The target is a DUF2442 domain-containing protein from Desulfosporosinus, or possibly one domain of it. The site is a surface built mostly from beta strands, and the binder is an antibody Fv.

Target sequence: MIPPKVKEVVATNDYSLIVTFDNAVIKQYNMQNMIQHPRFLSLKNKALFMTVKVEMGGYGVSWDSEIDLSENELWTQGIEM

Starting design: VH: QVQLVQSGAEVKKPGSSVKVSCKASGGTFSKLIISWVRQAPGQGLEWMGWIAPRNGVTNYAQKFQGRVIITADESSNTAYMELNSLKSEDTAVYYCAKIFRRDRSGNHLVAISAYDIWGQGTMVTVSS VL: DIVLTQTPLSLPVSLGDQASISCRSSQSLLDSDGNNYLHWYLQKPGQSPKLLIYKASNRFSGVPDRFSGSGSGTDFTLKISRVEAEDLGVYFCSQGLRIFQSTFGAGTKLELK

Binder residues are marked HC (heavy chain) or LC (light chain) and numbered sequentially along each chain; unmarked residues are the target's. Each effect comes from comparing predicted interfaces, so structures and outcomes alike are computed, not measured.

At the start, HC W50 and LC F100 cover a hydrophobic patch formed by I18, I26 and M81, while LC D31 and LC D33 pair with K7, and LC R98 with E8. Each trial alters the incumbent, the best design so far. Mutations arrive in groups, so explanations are inferences.

Q: What follows from HC R54K in CDR-H2, HC R101Y in CDR-H3 and LC Q101T in CDR-L3?

A: The variant underperforms the starting design in silico. HC K54 keeps the hydrogen bond to the E80 backbone, but HC Y101 loses arginine's bond to the M81 backbone, and LC T101 no longer grazes V10. HC N55 also releases I79 and M81, suggesting a looser hold on the target's C-terminal end.

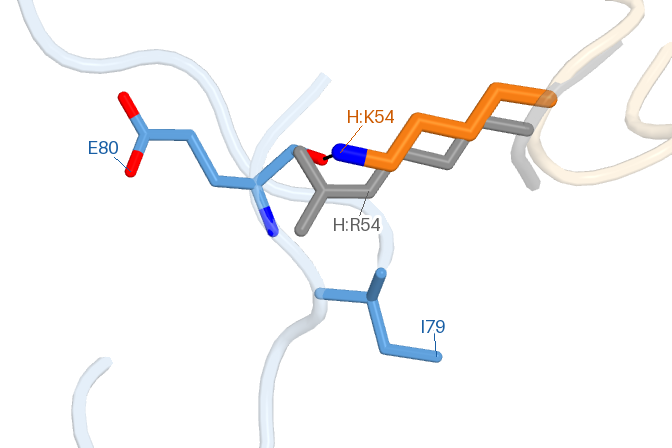
HC R54K beside I79 and E80, with the old side chain gray, the new one orange and target residues blue. These views use one predicted model apiece and draw its polar contacts as dashes; the text follows the consensus of the predictions, so the two can differ.

Q: How do HC N55Y (CDR-H2), HC V110L (CDR-H3) and LC I99S (CDR-L3) fare?

A: They underperform by far, and no reliable binding pose emerges. Tyrosine may not fit where HC N55 bonds to the I79 backbone, leucine adds bulk against A24, and serine offers less surface to E8 and I26.

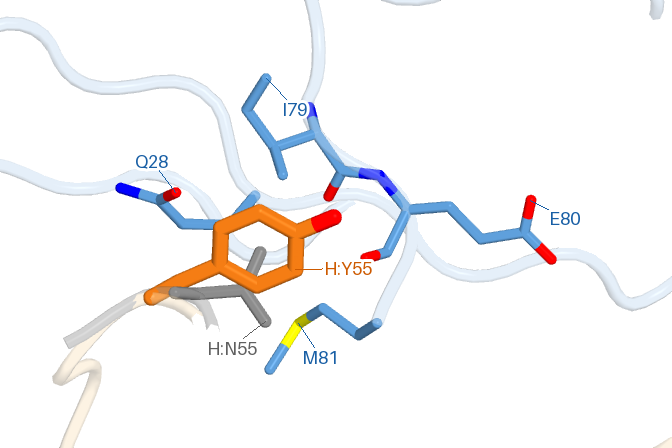
HC N55Y, overlaid on the earlier pose, with Q28, I79, E80 and M81.

Q: What about HC T58S in CDR-H2 with HC H108Y in CDR-H3?

A: The pair outperforms the starting design in silico and becomes the incumbent. HC Y108 keeps histidine's contact with V25 and hydrogen bond to E80, and adds a bond to the M81 backbone, plausibly through its far-reaching hydroxyl. HC S58, like threonine, only skims T12 and D14, while LC I99 gains contact with I18.

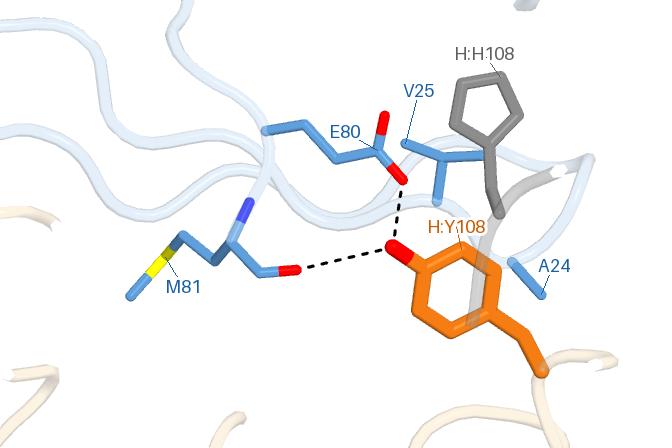
HC H108Y with A24, V25, E80 and M81, the old binder overlaid on the new pose.

Q: What happens with HC W50D (CDR-H2) and LC D33M (CDR-L1)?

A: This trial underperforms heavily, leaving the pose uncertain. Aspartate puts a charge where tryptophan covers I18 and M81, probably a poor match for nonpolar side chains. Methionine cannot maintain the salt bridge to K7.

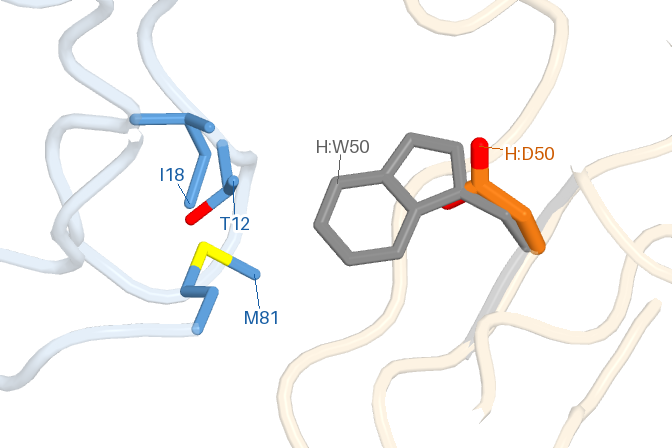
HC W50D, overlaid on the earlier pose, with T12, I18 and M81.

Q: How does the incumbent respond to HC N55L, HC Y108F and, in CDR-L3, LC R98K?

A: The result underperforms by a wide margin. Leucine and phenylalanine still touch the target, but the hydrogen bonds to I79, E80 and M81 disappear. LC K98 rests on V10 instead of pairing with E8, so positive charge alone may not replace arginine's reach.

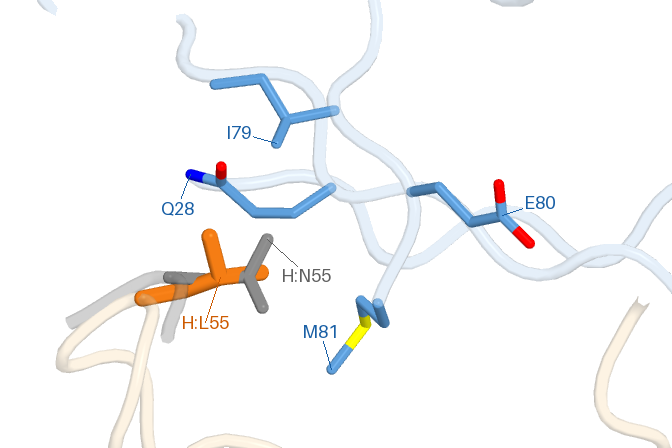
HC N55L beside Q28, I79, E80 and M81.

Q: What do LC D33T and LC R98W do?

A: They underperform in silico. Both replacements are neutral, and the salt bridges to K7 and E8 fade to glancing contacts, a likely cause. HC N59 and HC Y108 also lose bonds to the target's backbone.

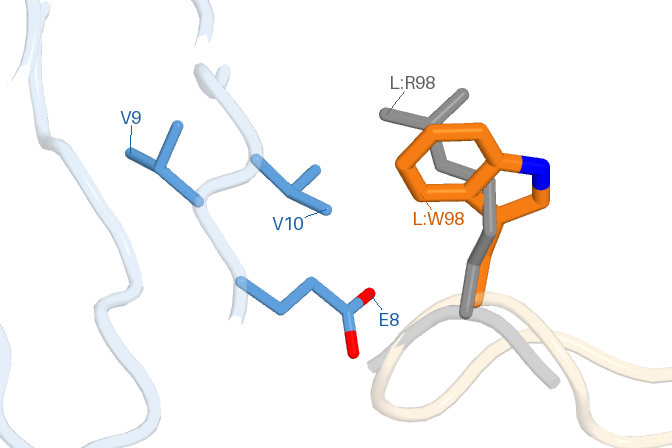
LC R98W beside E8, V9 and V10.

Q: And HC V57R in CDR-H2, with HC Y108F and LC D33Y?

A: The combination greatly underperforms and cannot be placed with confidence. Arginine may be too long and polar for valine's seat against I18 and Q28. The other mutations remove a hydrogen-bonding hydroxyl and a charged partner for K7.

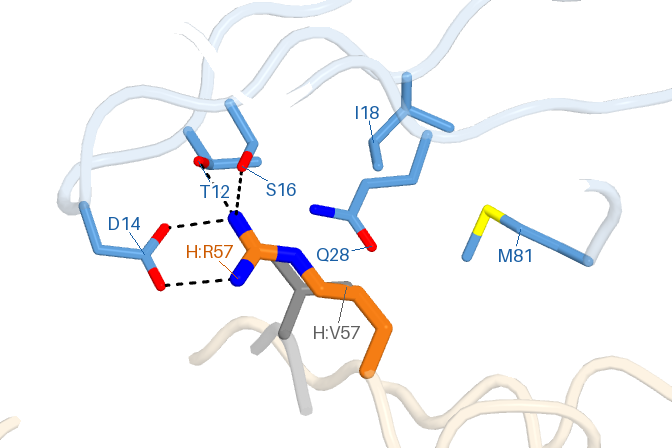
HC V57R among target residues including S16, I18 and Q28.

Q: Where do HC Y108F, LC R98M and LC I99Y lead?

A: To a design that underperforms by far. HC F108 meets V25, W75 and E80 without tyrosine's hydrogen bonds, and LC M98 cannot pair with E8. LC Y99 retains only V10 from isoleucine's broad contact with the strands, losing its backbone bond to E8. The bridge from LC D33 to K7 goes too.

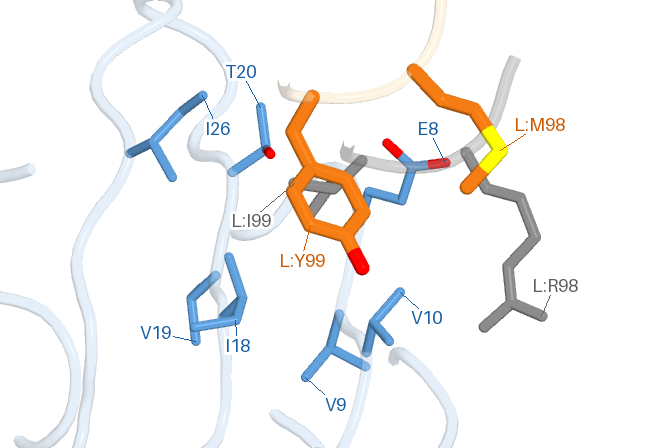
LC I99Y and LC R98M near E8, V10, I18 and T20.

Q: What is the effect of HC W50Q with LC R98H?

A: The variant underperforms severely, with no dependable pose. Glutamine lacks the broad ring that covers I18 and M81, and histidine, short and mostly neutral, is an unlikely salt-bridge partner for E8.

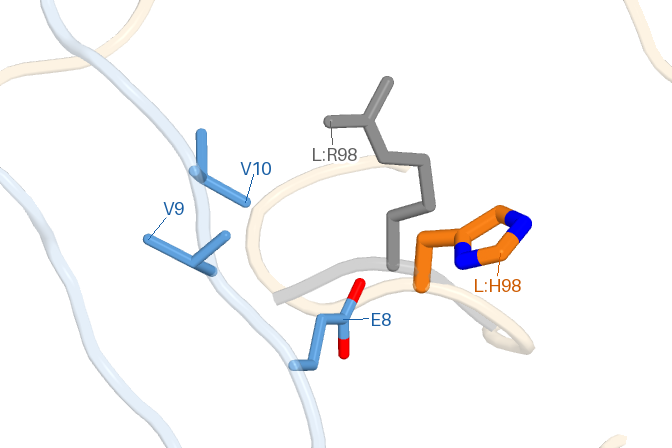
LC R98H beside E8, V9 and V10.

Q: How about HC A52L (CDR-H2) and LC D31E (CDR-L1)?

A: These underperform greatly, and the pose is unresolved. Leucine may crowd the spot where alanine just reaches M81. Glutamate keeps the charge that pairs with K7, but its extra length could upset the geometry.

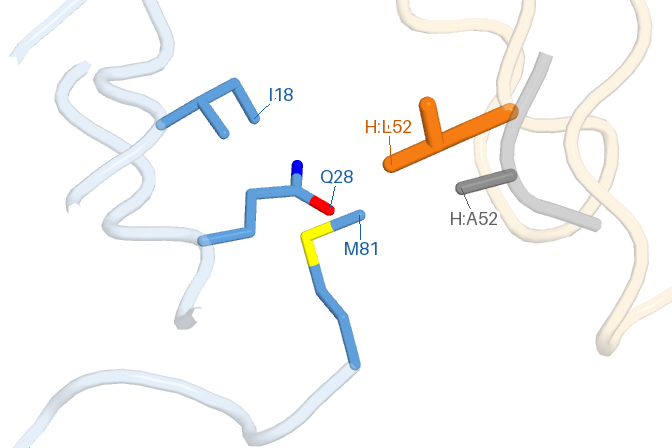
HC A52L with I18, Q28 and M81.

Q: What comes of HC L109K in CDR-H3 and LC Y37K in CDR-L1?

A: Together they outperform the incumbent in silico, and both are kept. The contacts do not explain why. HC K109 now brushes A24, but LC K37 sets a like charge near K7, which tyrosine only grazes. HC N55 gains a bond to the E80 backbone, while HC N59 and HC Y108 lose hydrogen bonds.

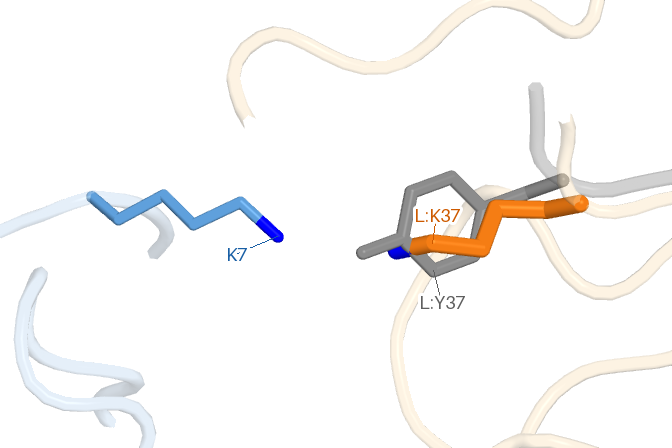
LC Y37K beside K7.

Q: How do HC N55V, HC V57R and LC D31E compare?

A: They underperform by a large margin and yield no trustworthy pose. Valine cannot reproduce asparagine's hydrogen bonds to Q28 and the I79 and E80 backbone. Arginine may crowd I18 and Q28, and glutamate may shift the pairing with K7.

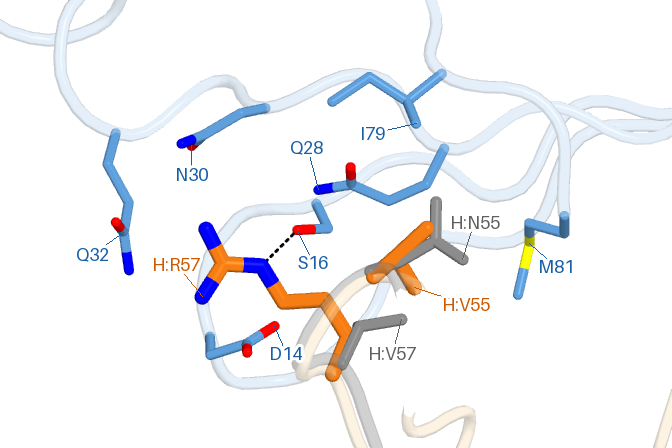
HC V57R and HC N55V near S16, Q28, I79 and M81.

Q: What of HC A111P (CDR-H3), LC N35D (CDR-L1) and LC I99P (CDR-L3)?

A: This set outperforms in silico, and all three join the incumbent. HC P111 settles against I26, which alanine hardly reaches, and HC Y108 gains bonds to the I26 and M81 backbone. LC P99 still touches E8 but gives up the backbone bond to it and contact with I26. LC D35, like asparagine, makes no lasting contact. The prolines may help by stiffening their loops.

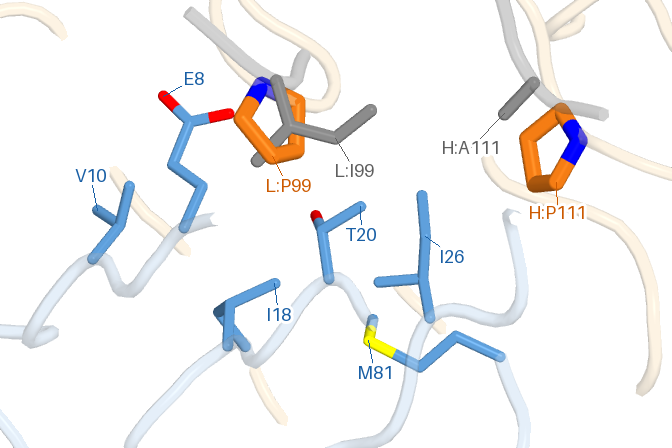
LC I99P and HC A111P near E8, V10, I18 and I26.

Q: What happens when HC N55I accompanies HC Y108H?

A: The design underperforms heavily. Isoleucine lies against Q28, I79 and M81 but drops the bonds to the target's backbone. Histidine bonds to E80 in place of tyrosine's links to the I26 and M81 backbone. Added packing apparently does not compensate.

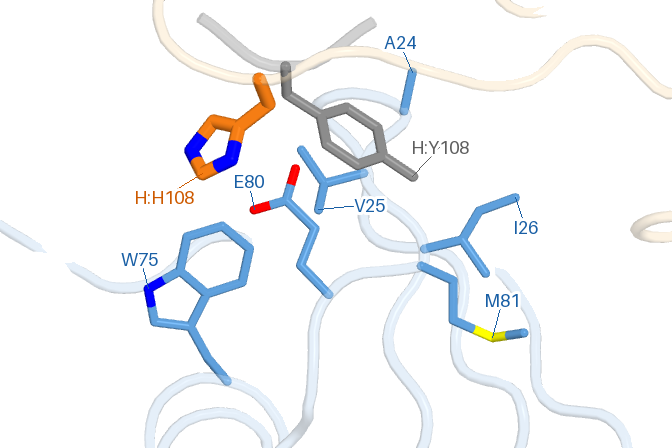
HC Y108H near V25, I26, W75, E80 and M81.

Q: How do HC G56L (CDR-H2) and LC F100L (CDR-L3) perform?

A: They underperform the incumbent. HC L56 stays as marginal to D14 as glycine. LC L100 loses I18 and only skims I26 and M81, suggesting that phenylalanine's larger ring fills this patch better.

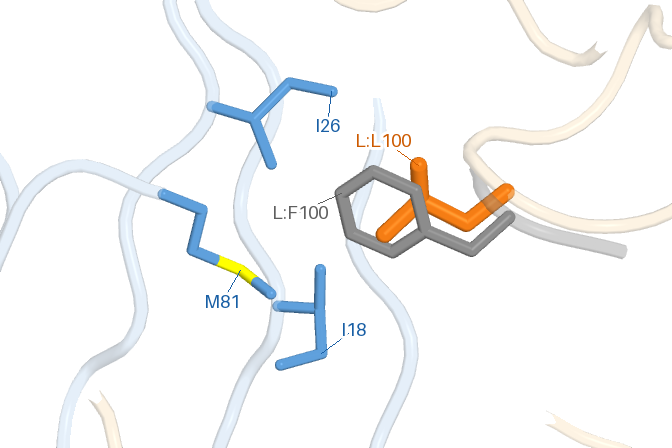
LC F100L with I18, I26 and M81.

Q: And HC A52G with LC L30V in CDR-L1?

A: In silico, the pair underperforms. Their own contacts hardly change: HC G52 grazes M81, and LC V30 has no steady partner. Nearby, HC N55 loses its bonds to the I79 and E80 backbone, perhaps because glycine loosens CDR-H2.

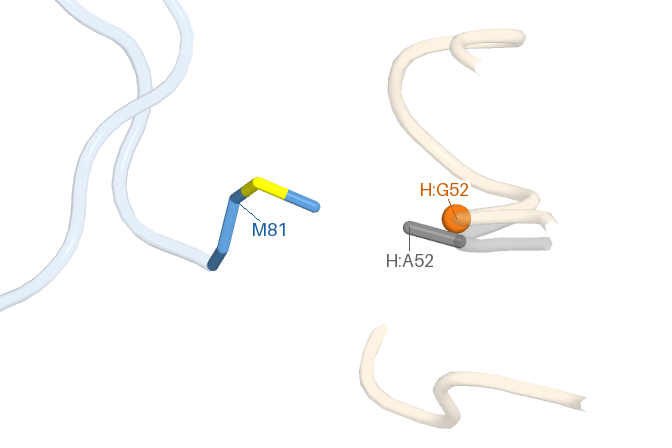
HC A52G beside M81.

Q: What results from HC R101K with LC S32T in CDR-L1?

A: This variant underperforms. The shorter lysine misses arginine's bond to the M81 backbone, and HC Y108 loses its bonds to I26 and M81, which together may explain the decline. LC T32, like serine, merely brushes K7.

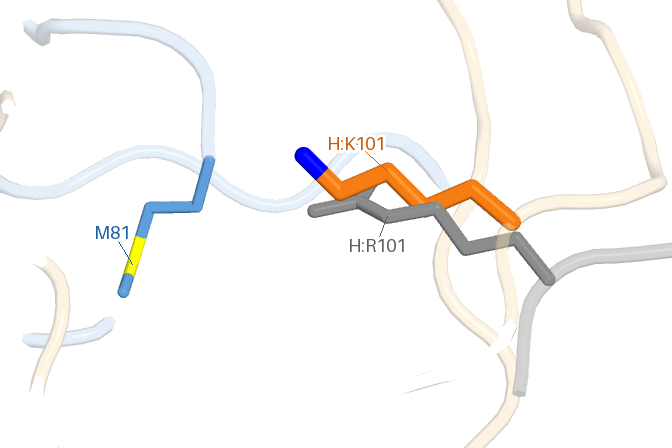
HC R101K beside M81.

The best design carries HC T58S, H108Y, L109K and A111P, with LC N35D, Y37K and I99P. It far outperforms the start in silico, and its interface is confidently predicted.

Final design: VH: QVQLVQSGAEVKKPGSSVKVSCKASGGTFSKLIISWVRQAPGQGLEWMGWIAPRNGVSNYAQKFQGRVIITADESSNTAYMELNSLKSEDTAVYYCAKIFRRDRSGNYKVPISAYDIWGQGTMVTVSS VL: DIVLTQTPLSLPVSLGDQASISCRSSQSLLDSDGDNKLHWYLQKPGQSPKLLIYKASNRFSGVPDRFSGSGSGTDFTLKISRVEAEDLGVYFCSQGLRPFQSTFGAGTKLELK

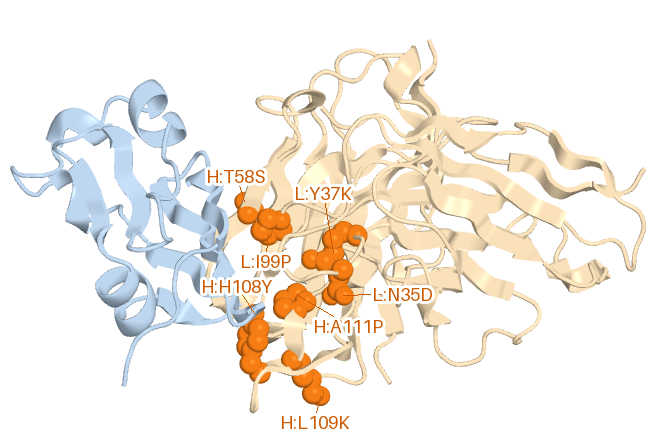
The final complex, with the target pale blue, the binder pale orange and side chains that differ from the start as orange spheres.

For this target, the predictions favor a hydrophobic center with polar contacts around it, although no trial isolates one mutation. Large aromatics at HC W50 and LC F100 cover I18, I26 and M81, supported by compact residues at HC A52, HC V57 and HC P111. HC N55, HC R101 and HC Y108 supply hydrogen bonds to the backbone from I79 to M81. LC D31 and LC R98 provide opposite charges for K7 and E8, and proline is accommodated beside E8 at LC 99.

The predictions disfavor designs that shrink the central aromatics, add bulk at HC 52 or HC 57, trade hydrogen-bonding side chains for nonpolar ones, or neutralize LC R98. Even charge-preserving swaps at LC D31, LC R98 and HC R101 appear only in underperforming designs, so length and shape probably matter alongside charge.